Interviewer: The target is a ribonuclease H1 N-terminal domain-containing protein from Eubacteriales: MAKKKNWYAIWGSNGLGIYSTWKKAQESQRYLEMSNAKGFKVFSEAKCKALKEYNECSGDDFQGPVPINFTIRREHIDAIKKSGLSADAKIKVVFKDKEPNFEEVCV

The starting binder is a nanobody: EVQLVESGGGLVQAGGSLRLSCVASGITFEDTQLAWYRQPPGNERDWVATINDVLTRYADSVKGRFTVSRDNAKNTLYLQMNSLEPEDTATYYCWDYFDEIWGQGTLVTVSS

Backbone model:
Amino acid sequence: MAKKKNWYAIWGSNGLGIYSTWKKAQESQRYLEMSNAKGFKVFSEAKCKALKEYNECSGDDFQGPVPINFTIRREHIDAIKKSGLSADAKIKVVFKDKEPNFEEVCV
Amino acid sequence: EVQLVESGGGLVQAGGSLRLSCVASGITFEDTQLAWYRQPPGNERDWVATINDVLTRYADSVKGRFTVSRDNAKNTLYLQMNSLEPEDTATYYCWDYFDEIWGQGTLVTVSS
């Protein structure tokens, strides 16, 4: 039997995402240009791959943080960079007036 | 066990067409991303086309001539190759991105 993956990184020239299911990852690829994907057992590996590939494709220098189950594009990445959140923070997407915002998940 | 088996290769005249098949076992196509690669004689393996549930992508050298498709009920990936050129001569492989497994390959030879 094929070995199960837990995390699915997607990336393109205009953004990236990390998903817990392949179905949602695939559906979200429609937001990405020149997109590709890879599955991982470990979240940190998915994040590393997605960031590396996005930066190579786009010429950006984005270090994170990256939300789970949401595809971030240029405008979202710019907002995350301005937010002051740590690159290693766990963040969630919160919709305010139908616009995504990014907040740290507190323990 | 995960296995990919290619077939449909052969000798064809330039301008001709072939359809390649890749039959999978131990794989659910909806759980992975699939590709065709090709290896011309004496060269490295080149990406040809990629398919999943929502997209298809092609190398520039094959756009408009090749079409990737799949039949999930038959666990079969296809590559329809039209307007074949001698430069398309290669061993063609299917690839499973998530299981990281290749098929054995099927040889396509395009003669002038």

How does it sit?

Designer: Numbering sequentially along each chain, CDR1 meets target Trp22 through Gln33 and the backbones of Glu30 and Thr32. CDR2 lies along the target helix bearing Gln26 and Gln29, with binder Arg57 reaching the following loop. In CDR3, Phe98 rests against target Tyr8, Trp22, Lys38 and Gly39. All structures and effects on binding here are computed, not measured.

Interviewer: What does Tyr97 to Thr do in the binder's CDR3?

Designer: It is predicted to be beneficial, so this variant becomes the parent, the design that later substitutions build on and are compared with. Tyrosine grazes target Asn36 and Ala37, and threonine only Ala37, so the contacts leave the gain unexplained.

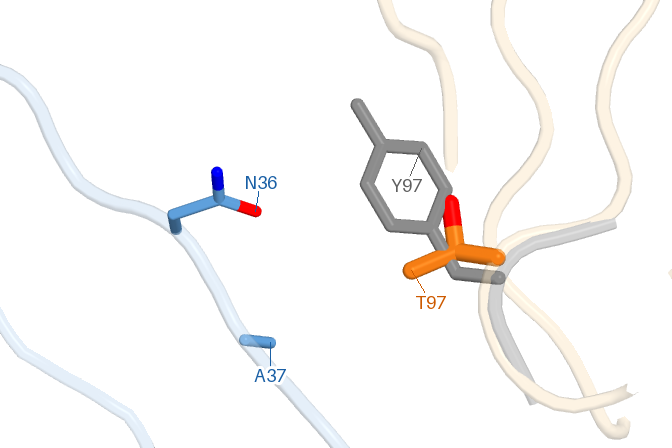
Tyr97 to Thr, with the old side chain gray, the new one orange, and target Asn36 and Ala37 blue. Dashes in these pictures mark polar contacts in a single prediction; a bond that most other predictions lack is treated as absent in the text.

Interviewer: And its neighbour, Phe98 to Tyr?

Designer: That is predicted to be severely damaging. Phenylalanine nestles among target Tyr8, Trp22, Lys38 and Gly39, whereas the variant cannot be placed reliably. The site may lack room or a partner for the added hydroxyl.

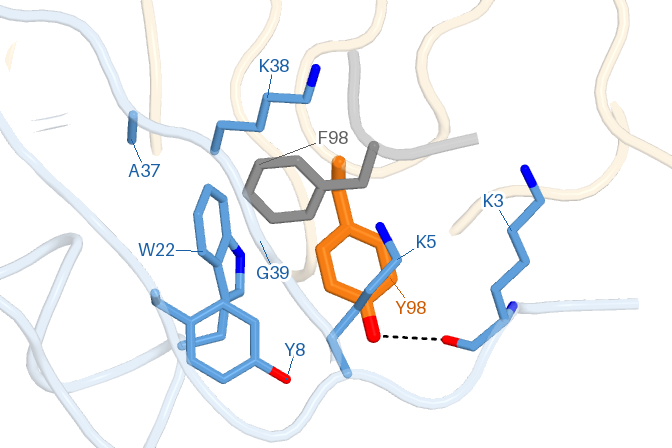
Phe98 to Tyr among target Tyr8, Trp22, Lys38 and Gly39.

Interviewer: What about Thr32 to Ser in CDR1?

Designer: The modelled interface deteriorates. Both residues hydrogen-bond to target Trp22 through their backbone, so the contacts offer no reason. Threonine's branching might help shape the loop.

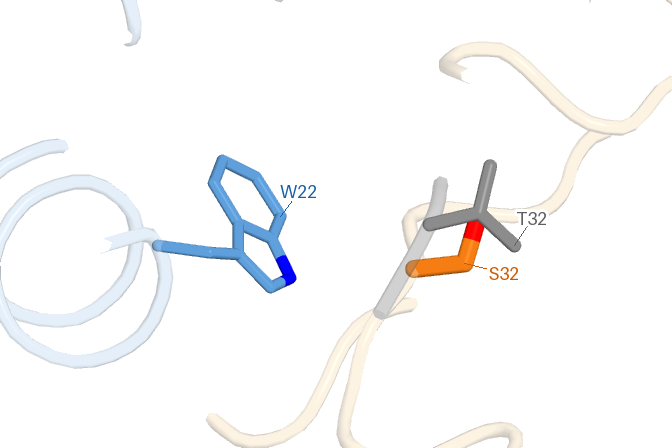
Thr32 to Ser beside target Trp22.

Interviewer: How does Thr97 to Val fare?

Designer: It is predicted to diminish binding. Valine brushes target Ala37 as threonine does, but binder Gln33 loses a hydrogen bond to target Asn36. Since valine and threonine are similar in shape, the hydroxyl seems to matter.

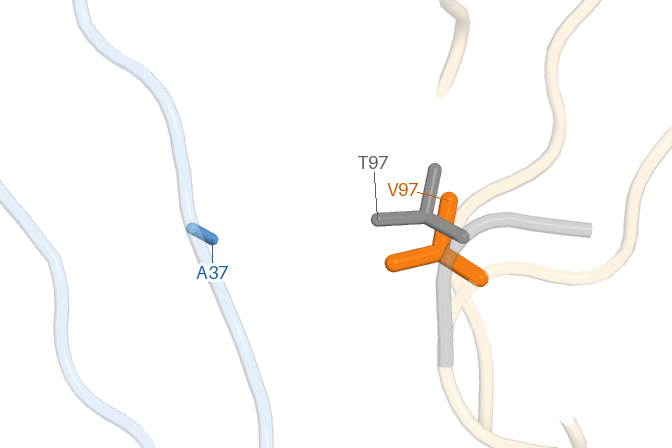
Thr97 to Val beside target Ala37.

Interviewer: In CDR2, what happens with Asn52 to Leu?

Designer: Predicted binding falls sharply. Asparagine lies against target Trp22 and Gln26 and hydrogen-bonds to Gln29. Leucine's side chain cannot make that bond, which may be partly why no dependable pose emerges.

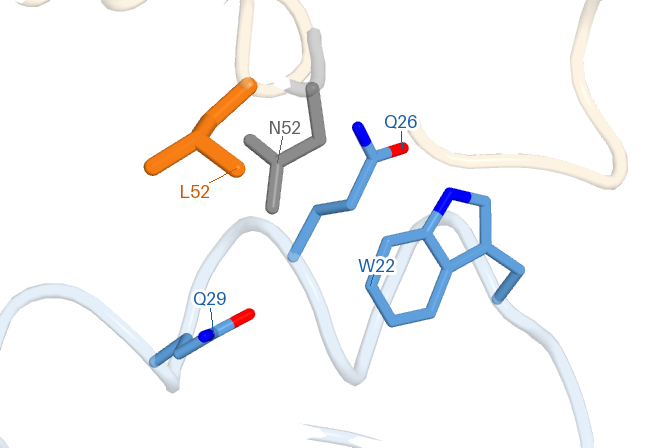
Asn52 to Leu near target Trp22, Gln26 and Gln29.

Interviewer: And Thr97 to Trp?

Designer: This is predicted to be strongly deleterious. Threonine's light touch on target Ala37 gives way to an uncertain binding position, perhaps because the bulky indole cannot fit beside that strand.

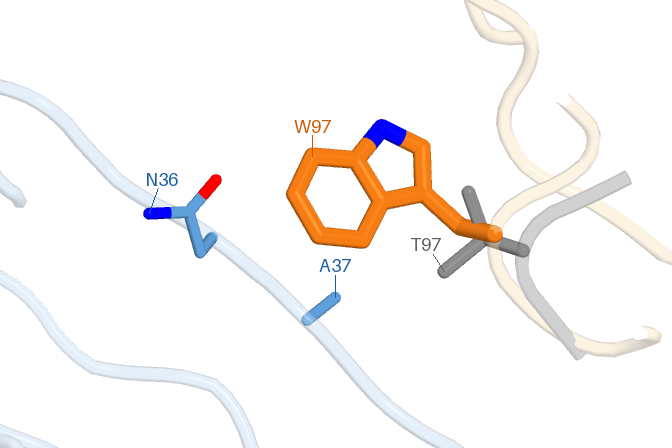
Thr97 to Trp near target Asn36 and Ala37.

Interviewer: What about Arg57 to Thr in CDR2?

Designer: It is predicted to be damaging. In the parent, arginine hydrogen-bonds to target Ser35 and the Leu32 backbone. Threonine is probably too short to reach them, and the variant's placement is unclear.

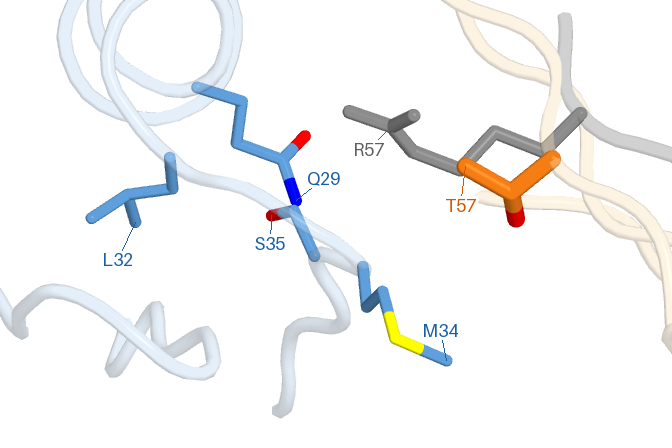
Arg57 to Thr near target Leu32, Met34 and Ser35.

Interviewer: Also in CDR2, Leu55 to Ile?

Designer: The substitution is predicted to be neutral, and the parent keeps leucine. Either isomer leans on target Gln29, suggesting that the branch position matters little.

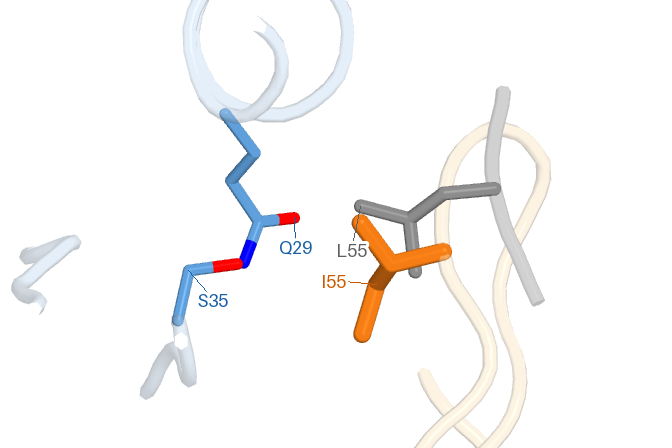
Leu55 to Ile near target Gln29 and Ser35.

Interviewer: And Leu55 to Phe?

Designer: The modelled interface improves, and Phe55 joins Thr97 in the parent. The ring covers target Arg30 as well as Gln29. Binder Arg57 gains hydrogen bonds to the backbones of both, and binder Gln33 gains one to Gln29, while binder Asn52 loses its bond to Gln29 and its contact with Trp22. A broad, flat side chain may seat CDR2 better on the helix.

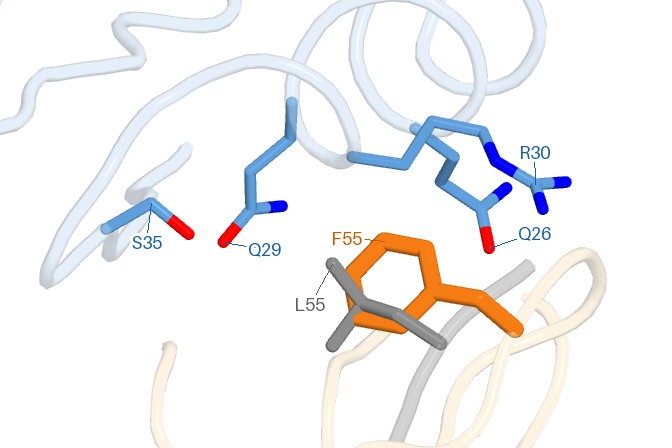
Leu55 to Phe near target Gln26, Gln29 and Arg30.

Interviewer: What does Arg57 to Ser do?

Designer: It is predicted to diminish binding greatly. Arginine now rests on target Arg30 and bonds to Ser35 and the backbones of Gln29, Arg30 and Leu32. Serine presumably cannot span that network, and the variant finds no convincing pose.

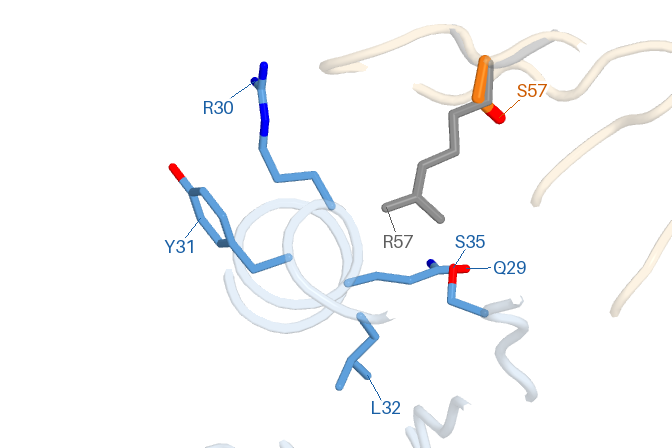
Arg57 to Ser, laid onto the parent's pose, near target Gln29, Arg30, Leu32 and Ser35.

Interviewer: How about Val54 to Tyr in CDR2?

Designer: That is predicted to be deleterious. Tyrosine keeps valine's contacts with target Gln26 and Glu27 and adds Lys23, but binder Asp53 loses a hydrogen bond to Gln26. The extra bulk may displace its neighbour.

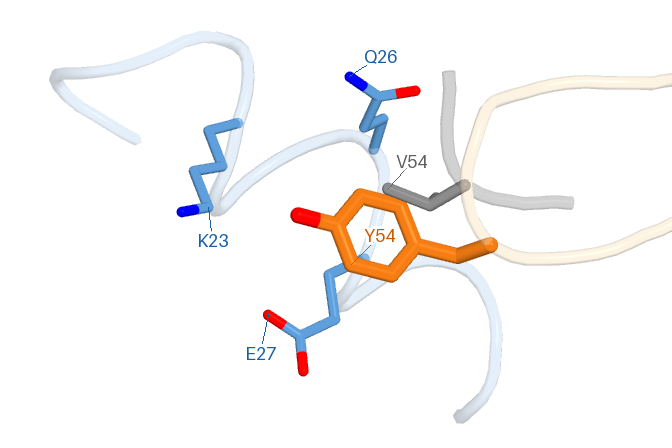
Val54 to Tyr near target Lys23, Gln26 and Glu27.

Interviewer: And Gln33 to Leu in CDR1?

Designer: The modelled interface deteriorates markedly. Leucine still meets target Trp22 and adds Ala37, but forfeits the hydrogen bond to Gln29. Although binder Val54 picks up target Arg30, Arg57 loses its bond to the target's Gln29 backbone, and Phe98 leaves target Gly39. The amide probably helps hold the surfaces in register.

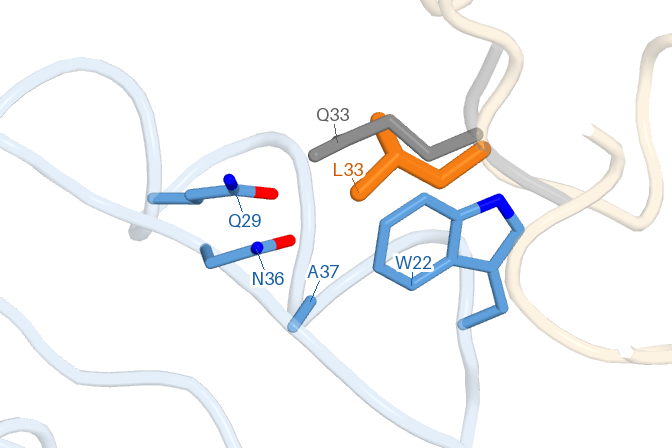
Gln33 to Leu near target Trp22, Gln29 and Ala37.

Interviewer: What follows from Arg57 to Glu?

Designer: It is predicted to be highly damaging. Arginine's network shrinks to a glancing contact with target Ser35, and binder Glu30 loses its backbone bond to target Trp22. Backbone carbonyls pair with hydrogen-bond donors, so a shorter, negatively charged acceptor is likely a poor match.

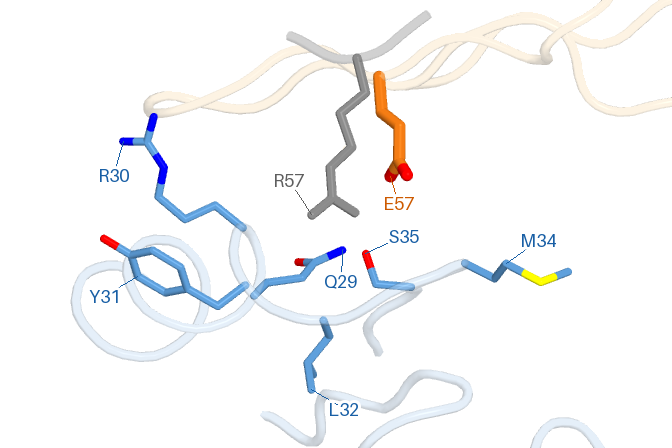
Arg57 to Glu near target Gln29, Arg30, Leu32 and Ser35.

Interviewer: And Val54 to Ile?

Designer: It is predicted to be tolerated, with no clear gain, so valine stays. Both sit against target Gln26 and Glu27, and the extra carbon finds no new partner.

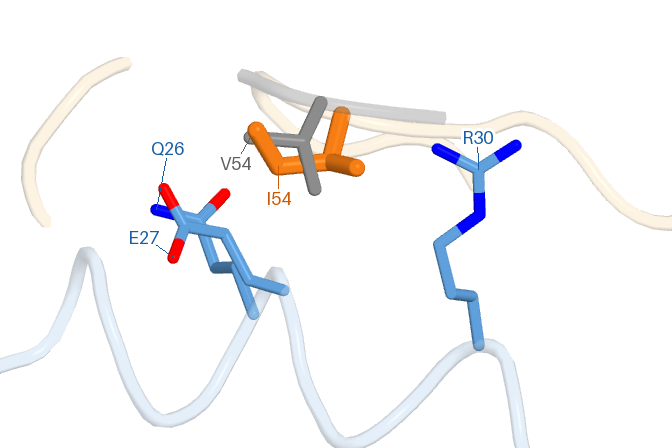
Val54 to Ile near target Gln26, Glu27 and Arg30.

Interviewer: What about Thr97 to Ser?

Designer: This is predicted to boost binding, and Ser97 enters the parent. Where threonine skims target Asn36 and Ala37, serine hydrogen-bonds to the Ala37 backbone. Binder Glu100 gains a salt bridge with target Lys49, though it also nears the like-charged Glu53. Dropping the methyl may let the hydroxyl approach the strand.

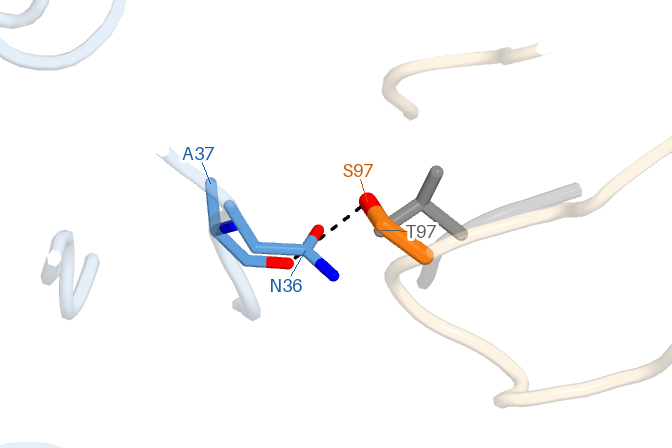
Thr97 to Ser beside target Asn36 and Ala37.

Interviewer: How does Asn52 to Asp fare?

Designer: Predicted binding drops steeply. Asparagine now simply rests against target Gln26, yet with aspartate the complex cannot be modelled with confidence. Given leucine's result too, the position seems to need a polar but uncharged group.

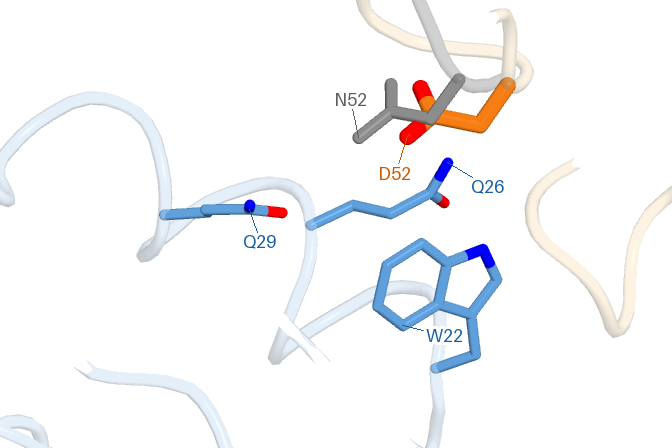
Asn52 to Asp near target Trp22, Gln26 and Gln29.

Interviewer: Which design comes out best overall?

Designer: The one carrying Leu55 to Phe and Tyr97 to Ser. Its interface is confidently modelled, and it is predicted to bind far better than the start: EVQLVESGGGLVQAGGSLRLSCVASGITFEDTQLAWYRQPPGNERDWVATINDVFTRYADSVKGRFTVSRDNAKNTLYLQMNSLEPEDTATYYCWDSFDEIWGQGTLVTVSS

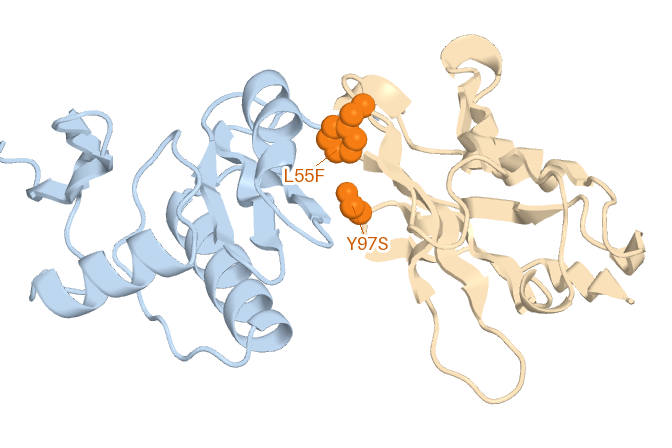
The whole final complex, with the target pale blue, the binder pale orange, and binder Phe55 and Ser97 as orange spheres.

Interviewer: What does this target want from a binder?

Designer: The predictions favor an interface carried by binder Phe98 against target Tyr8 and Trp22, Arg57 donating hydrogen bonds where the target helix runs into a loop, and neutral amides at binder positions 33 and 52. Along that helix, they prefer phenylalanine at binder position 55 and a compact branched residue, valine or isoleucine, at 54. Position 97 does best with a small hydroxyl-bearing side chain that reaches the target's Ala37 backbone, and position 32 with threonine over serine. They argue against tyrosine at 54 or 98, bulky or purely nonpolar residues at 97, short or acidic ones at 57, leucine at 33 or 52, and a negative charge at 52.